# Shaping a Minibinder for a DUF2283 Domain-Containing Protein

An arginine projects from a strand of the target, a DUF2283 domain-containing protein, into a site where exposed hydrophobic side chains lie among acidic ones. The binder is a helical protein of 94 residues that meets this surface mainly through its second and third helices. All structures and outcomes described here come from computation, with no experimental measurement.

Target sequence: MATTKIENTLKEVYGLVSHFIKMPETKMWVDYDKEADVLYINFKRPQKATDSEMLENGVLLRYKETELVGITVLEASRGKRKENTCGKGIC

Starting binder sequence: GLKQEKIIKKTLKKIKKKSKEGVKKVKKEVKDEEEREYLIFLYNNALRVVSFISNQAIKAGRSVKILKYKLKREAEEYFDEIQKIFDEFIALFN

Structure prediction before any mutation:
């Protein structure tokens, strides 16, 4: 039973490795708030954001000046995020 | 449900009004042009964040209690001056 939990965790880690090594920073702080269902990803600490950008898929980008310093993912347990670039005037 | 959604929407209207009042006060009382424009920028940014998170909470059917928590948690990622503005807005959810 404890072995099964470790095996499941490793399976998740195996799925994450290729994504983590592609991130723009080599250090990241990831905090999942289960009660609120919000995932926080920070690339700088301390983070002192001054600006933000909101994506319609429930993702909030935090900036310090022009540098991306963090990401907030609302309703993080919700399934696949839509990556429709046409909905924001990009097309 | 719908009762929580109505409270959130009503409170967002109050927050928009509070933001306008805050901007007006900054324009009247802050003499340095650069500081004045920066504070107005912070008010506008805080309003956009609060509105976005609140609208997402409405879509997800979240309670006012959970929304207030999300707003306070998000505000912690910003520097002190904008945190004060977030606190002004969040207080209106009482």
């Amino acid at each position: 039973m404890a072995t099964t939990k470790i095996e499941n965790t490793l399976k998740e880690v195996y799925g994450l490795v290729s994504h983590f090594i592609k991130m723009p920073e080599t250090k990241m702080w990831v905090d999942y708030d289960k009660e609120a269902d919000v995932l926080y990803i920070n690339f700088k600490r301390p983070q002192k954001a001054t600006d933000s950008e909101m994506l319609e898929n429930g993702v909030l980008l935090r900036y310090k000046e022009t540098e991306l310093v963090g990401i907030t993912v609302l309703e993080a347990s919700r399934g696949k995020r839509k990556e429709n670039t046409c909905g924001k005037g990009i097309c | 449900g719908l009762k929580q959604e109505k409270i959130i929407k009503k409170t967002l209207k109050k927050i928009k009004k509070k933001s306008k009042e805050g901007v007006k006060k900054v324009k009247k009382e802050v003499k340095d042009e650069e500081e004045r424009e920066y504070l107005i920028f912070l008010y506008n940014n805080a309003l956009r964040v609060v509105s976005f998170i609140s609208n997402q909470a409405i879509k997800a059917g979240r309670s006012v209690k959970i929304l207030k928590y999300k707003l306070k948690r998000e505000a912690e990622e910003y520097f002190d001056e904008i945190q004060k503005i977030f606190d002004e807005f969040i207080a209106l959810f009482n």

Each variant is made from, and compared with, the working design, meaning the best design so far.

(1) For binding to the target, E74D is predicted to be detrimental. In helix 3, binder E74 forms a salt bridge with the target's arginine, R62, hydrogen-bonds to target T72 and rests against target L60. The variant has no reliable modelled pose. Aspartate keeps the charge but is one methylene shorter, so reach probably matters here. E74 stays.

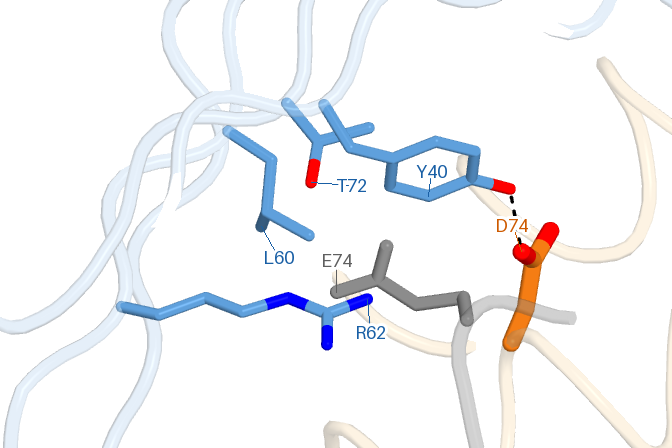
E74D is shown with target Y40, L60, R62 and T72, with the old side chain in gray, the new one in orange and target residues in blue. These views use one predicted model apiece and draw its polar contacts as dashes; the description keeps to bonds found in a majority of the models.

(2) N45K does essentially nothing to predicted binding. Binder N45, in helix 2, lies against target D51 and hydrogen-bonds to target S52. Lysine makes a salt bridge to D51 and a hydrogen bond to the S52 backbone, but binder R48 loses those same interactions. The two basic residues appear to trade roles, and the edit is not kept.

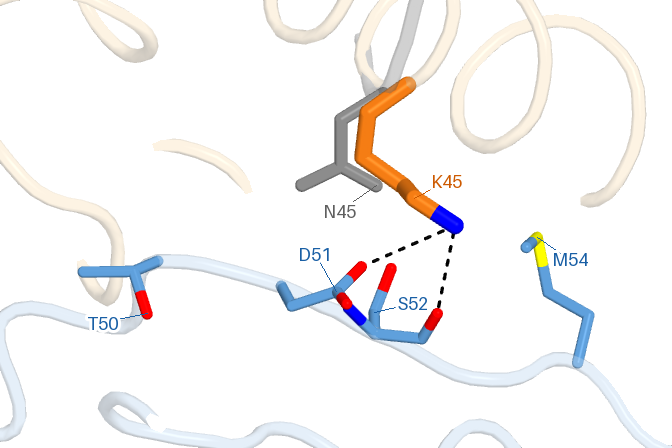
N45K is shown with target T50, D51, S52 and M54.

(3) With F41S and R48H together in helix 2, the binder is expected to hold the target more loosely. Binder F41 leans on target D51, while binder R48 pairs with that aspartate, hydrogen-bonds to the target S52 backbone and touches target M54. The variant cannot be placed with confidence. A shorter, mostly uncharged histidine may be a poor substitute for arginine, but the two effects cannot be separated. Both edits are dropped.

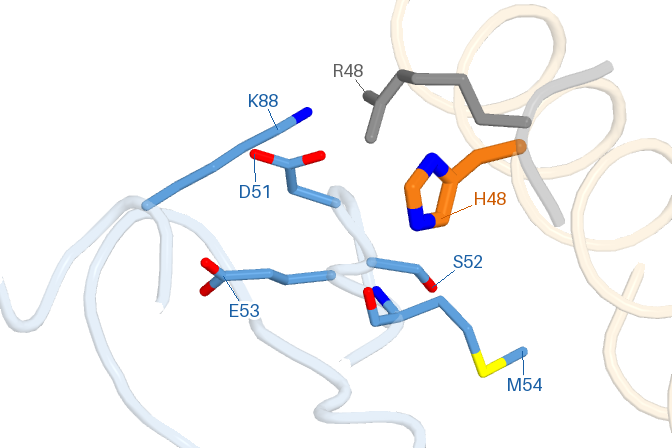
R48H is shown with target D51, S52, E53 and M54.

(4) As a variant of the working design, Y78F is a weaker predicted binder. Binder Y78, in the loop after helix 3, sits against target A49 and R62. Phenylalanine lacks only the hydroxyl, which suggests that this group matters, although the original contacts do not show why and the new pose is uncertain. Y78 stays.

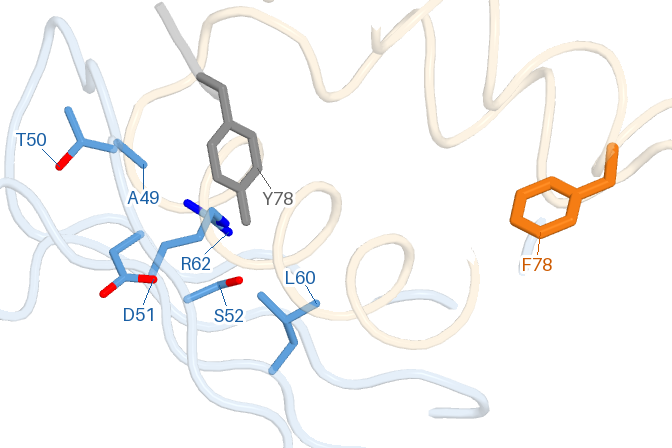
Y78F is laid onto the earlier design's pose, near target A49, S52, L60 and R62.

(5) For binding to the target, F41K is computed to be beneficial. The binder's phenylalanine lies against target D51, whereas the lysine makes no steady contact. Direct contacts therefore do not explain the gain, though a positive, water-friendly side chain may suit this acidic neighbourhood better than an aromatic ring. F41K enters the working design.

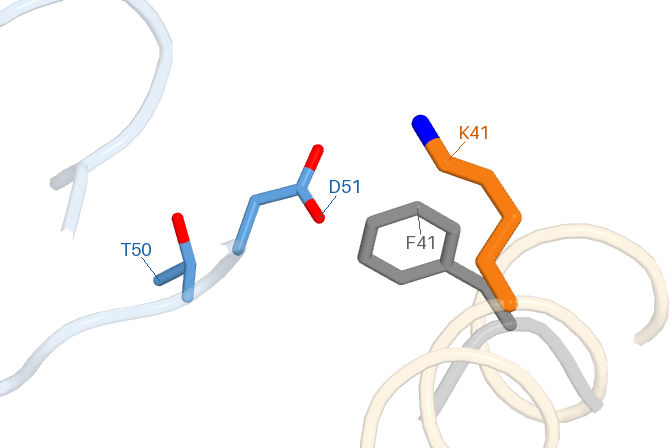
F41K is shown with target T50 and D51.

(6) Together, R73E and D80P greatly reduce predicted binding. Binder R73, in helix 3, forms a salt bridge with target D31 and lies against target Y40, while binder D80, in helix 4, only grazes target K48. No dependable pose emerges for the variant. Glutamate may repel D31 and proline may disturb the backbone, so either could be responsible. Neither is kept.

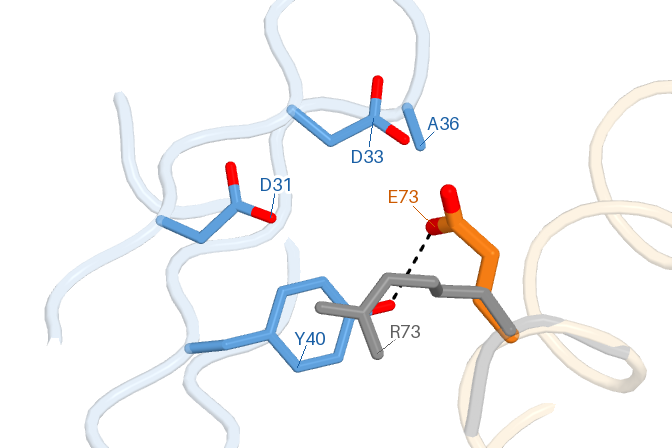
R73E is shown with target D31, D33, A36 and Y40.

(7) Once V49D is made, the binder is predicted to bind far more loosely. Binder V49, in helix 2, nestles against target M54 and L60, and the aspartate variant has no well-defined placement. The likely cause is the cost of stripping water from a charge and pressing it against hydrophobic side chains. V49 stays.

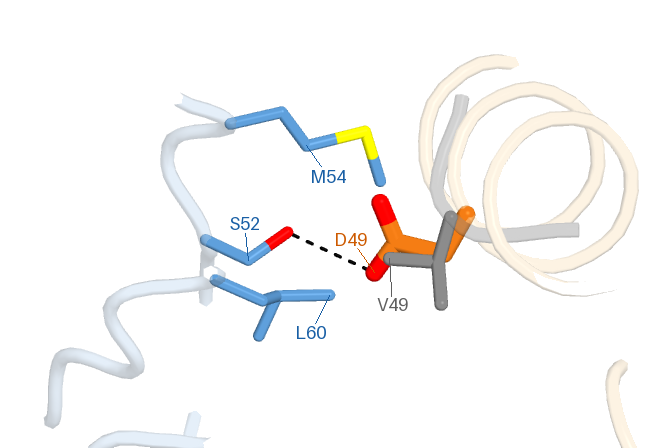
V49D is shown with target S52, M54 and L60.

(8) The A60K variant is modelled as a weaker binder of the target. Binder A60, late in helix 2, fits against target E75. Lysine could in principle pair with that glutamate, but the variant yields no trustworthy pose. There may be too little room for a long side chain, whatever its charge. A60 stays.

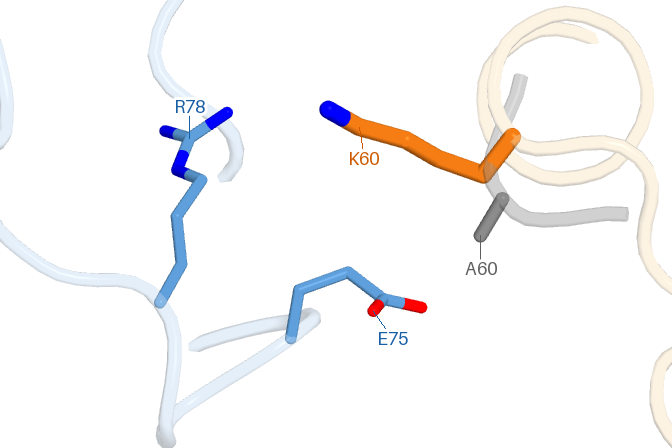
A60K is shown with target E75 and R78.

(9) For predicted binding, E77F is highly beneficial. Binder E77, at the end of helix 3, touches target Q47 and R62, forms a salt bridge with the latter and shares a backbone hydrogen bond with target A49. Phenylalanine gives up the salt bridge, keeps the other contacts and adds packing against target Y40. A ring beside tyrosine and arginine appears to be worth more here than the charge pair. E77F is carried forward.

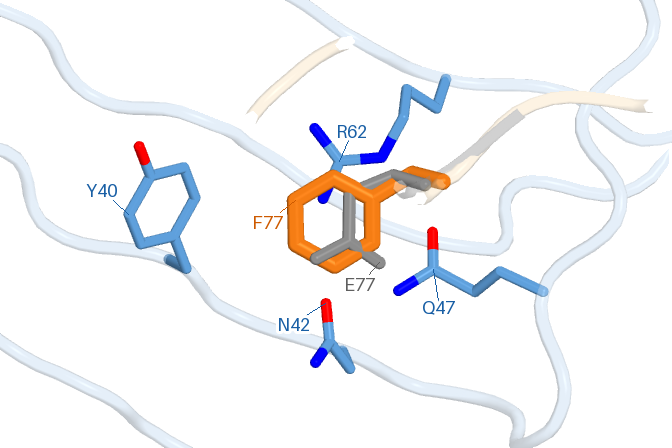
E77F is shown with target Y40, N42, Q47 and R62.

(10) Relative to the working design, R62K leaves computed binding essentially unchanged. The binder's own R62, in the loop between helices 2 and 3, forms salt bridges with target D37 and E75. Lysine retains only the one to E75, suggesting that the D37 bridge adds little. The arginine stays.

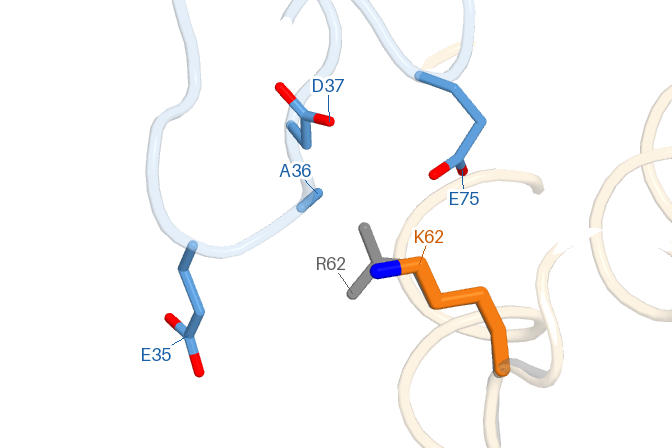
Binder R62K is shown with target E35, A36, D37 and E75.

(11) With F79S in place, the binder is expected to bind more tightly. This residue, in the loop before helix 4, loses its packing against target K48 but keeps its backbone hydrogen bond to target A49. Elsewhere, binder I53 and Q56 gain contacts with target L74 and G58, respectively, while links to target T50 and D37 lapse. The benefit may come from a small resettling of the interface. F79S joins the working design.

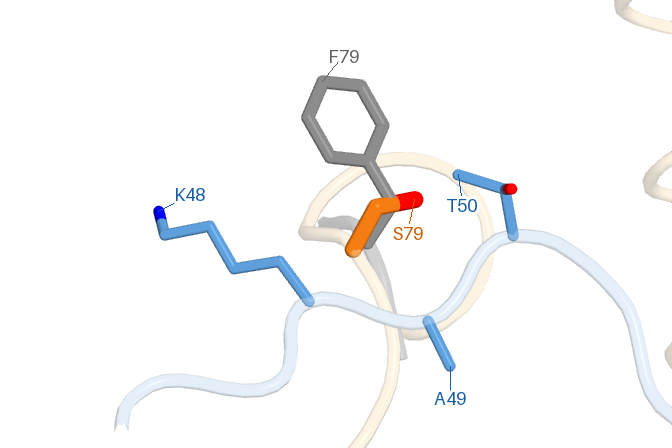
F79S is shown with target K48, A49 and T50.

(12) The L42Y variant is predicted to be about as effective a binder as the working design. Binder L42, in helix 2, only brushes target T50. Tyrosine packs against it properly, but binder Q56 loses contact with target G58, so the changes may offset each other. L42 stays.

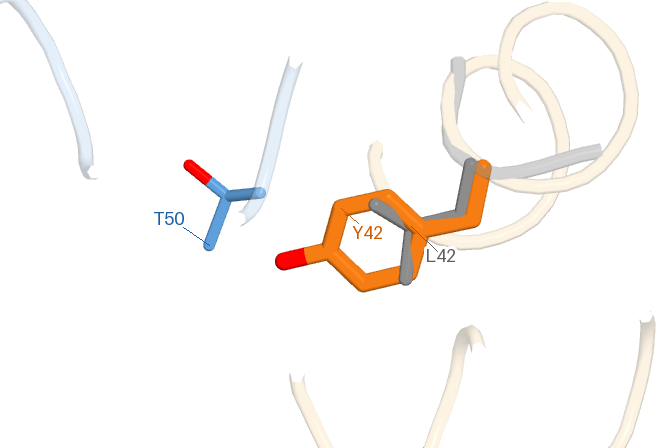
L42Y is shown with target T50.

(13) For binding to the target, L39K is computed to be neutral. Neither leucine nor lysine at this helix 2 position keeps up any contact with the target, which probably explains why the added charge is tolerated. The edit is not kept.

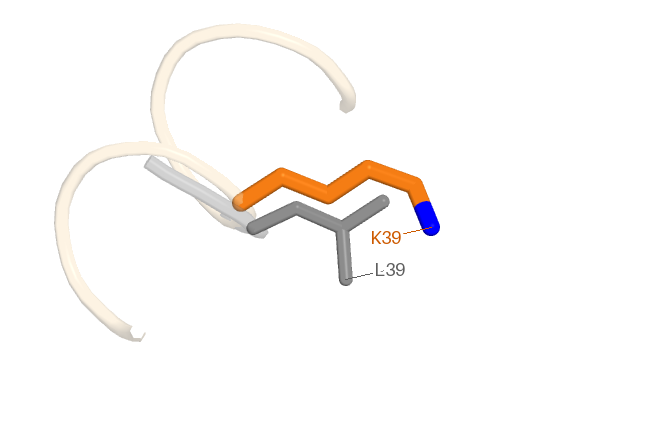
L39K is shown with no target residue close enough to be drawn.

(14) Together, K70V and I82S improve predicted binding. In helix 3, binder K70 touches target A36 and V38 and pairs with target E75, whereas valine keeps only the hydrophobic contact with V38. In helix 4, binder I82 rests on target T50, whereas serine scarcely reaches target A49. Binder K41, L42 and I66 gain contacts with target D51, T50 and E35, respectively. Smaller side chains may let these others settle closer, but neither edit can be credited alone. Both are carried forward.

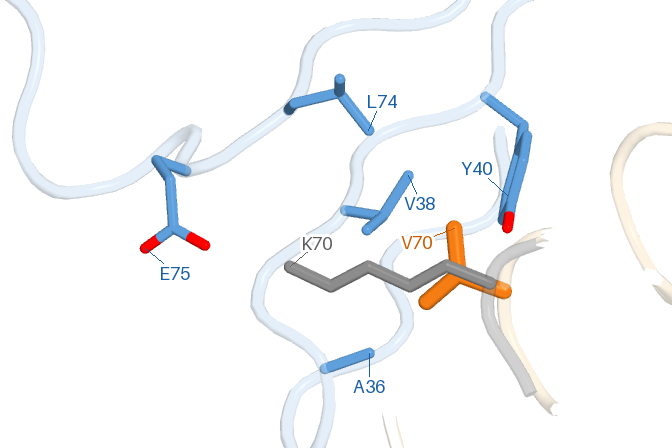
K70V is shown with target A36, V38, Y40, L74 and E75.

(15) Once S82Y is made, the modelled binder holds the target more loosely. Unlike serine, the tyrosine lies against target T50, but binder L42 loses its contact there. Binder K41 and N45 also stop packing against target D51, although N45 gains a hydrogen bond to it. Bulk in helix 4 may thus compete with the seating of helix 2. S82 stays.

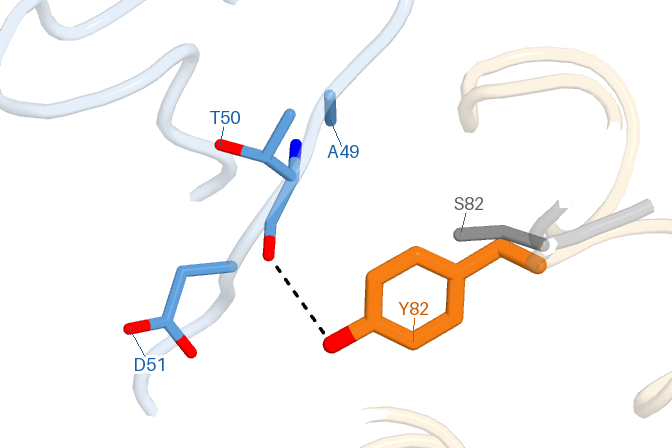
S82Y is shown with target A49, T50 and D51.

(16) As a variant of the working design, Y69N is predicted to bind about equally well. Binder Y69, in helix 3, hydrogen-bonds to target D33 and lies against both it and target A36. Asparagine makes no lasting contact, while binder I53 gains one with target L60. The tyrosine's interactions seem dispensable or readily offset, but with no gain, Y69 stays.

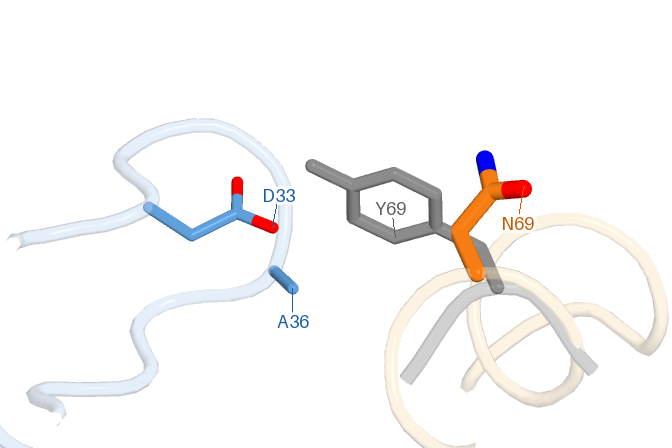
Y69N is shown with target D33 and A36.

(17) For predicted binding, Y69I combined with S79Y is neutral. Isoleucine loses the hydrogen bond to target D33 and only skims that residue, and binder R73 also loses a salt bridge to it. Binder Y79 keeps the backbone bond to target A49 and adds packing against target T50. The effects may be small or may cancel, and neither edit is kept.

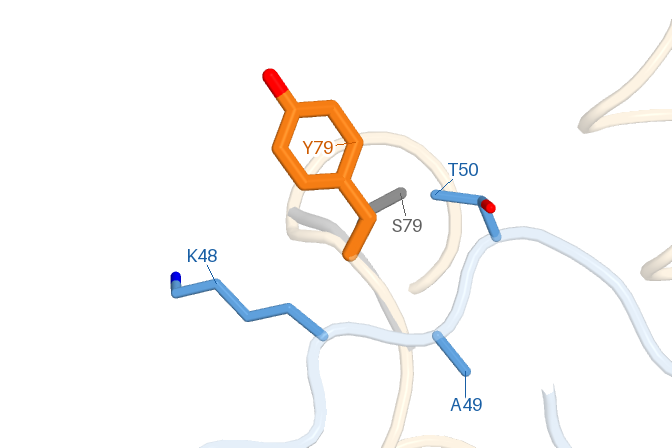
S79Y is shown with target K48, A49 and T50.

The best design overall is variant 14, which carries F41K, K70V, E77F, F79S and I82S. It has a confidently modelled interface and is predicted to bind far better than the starting design.

Final binder sequence: GLKQEKIIKKTLKKIKKKSKEGVKKVKKEVKDEEEREYLIKLYNNALRVVSFISNQAIKAGRSVKILKYVLKREAEFYSDESQKIFDEFIALFN

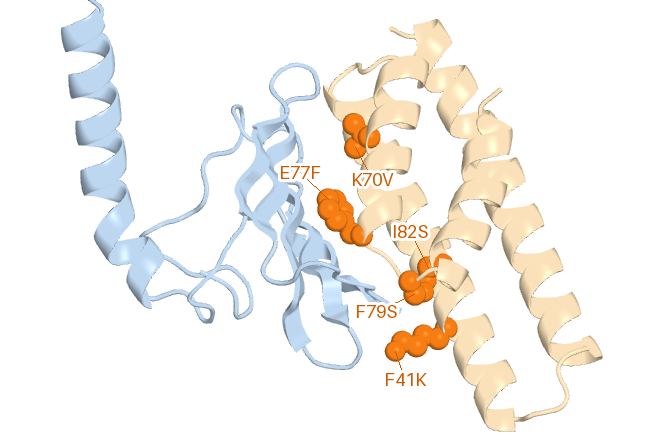
The whole final complex is shown with the target in pale blue, the binder in pale orange and the side chains that differ from the start as orange spheres.

The predictions favor a binder that covers target M54, L60 and L74 with hydrophobic side chains, here binder V49, F52 and I53, although only V49 is varied. They strongly favor phenylalanine over glutamate at binder position 77, against target Y40, Q47 and R62. Around this packing, they favor keeping binder E74 and Y78 against target R62, and probably binder R48 and R73 opposite target D51 and D31, though these arginines are changed only in paired edits.

Elsewhere on the binder, the predictions favor lysine at 41, a small residue at 60 and, jointly, valine at 70 and serine at 82. Serine suffices at 79, where the backbone supplies the hydrogen bond, and positions 39, 42, 45, 62 and 69 tolerate the substitutions tried. The predictions argue against a negative charge at 49 and probably at 73, a shortened acid at 74, loss of the hydroxyl at 78, and long or bulky side chains at 60 and 82.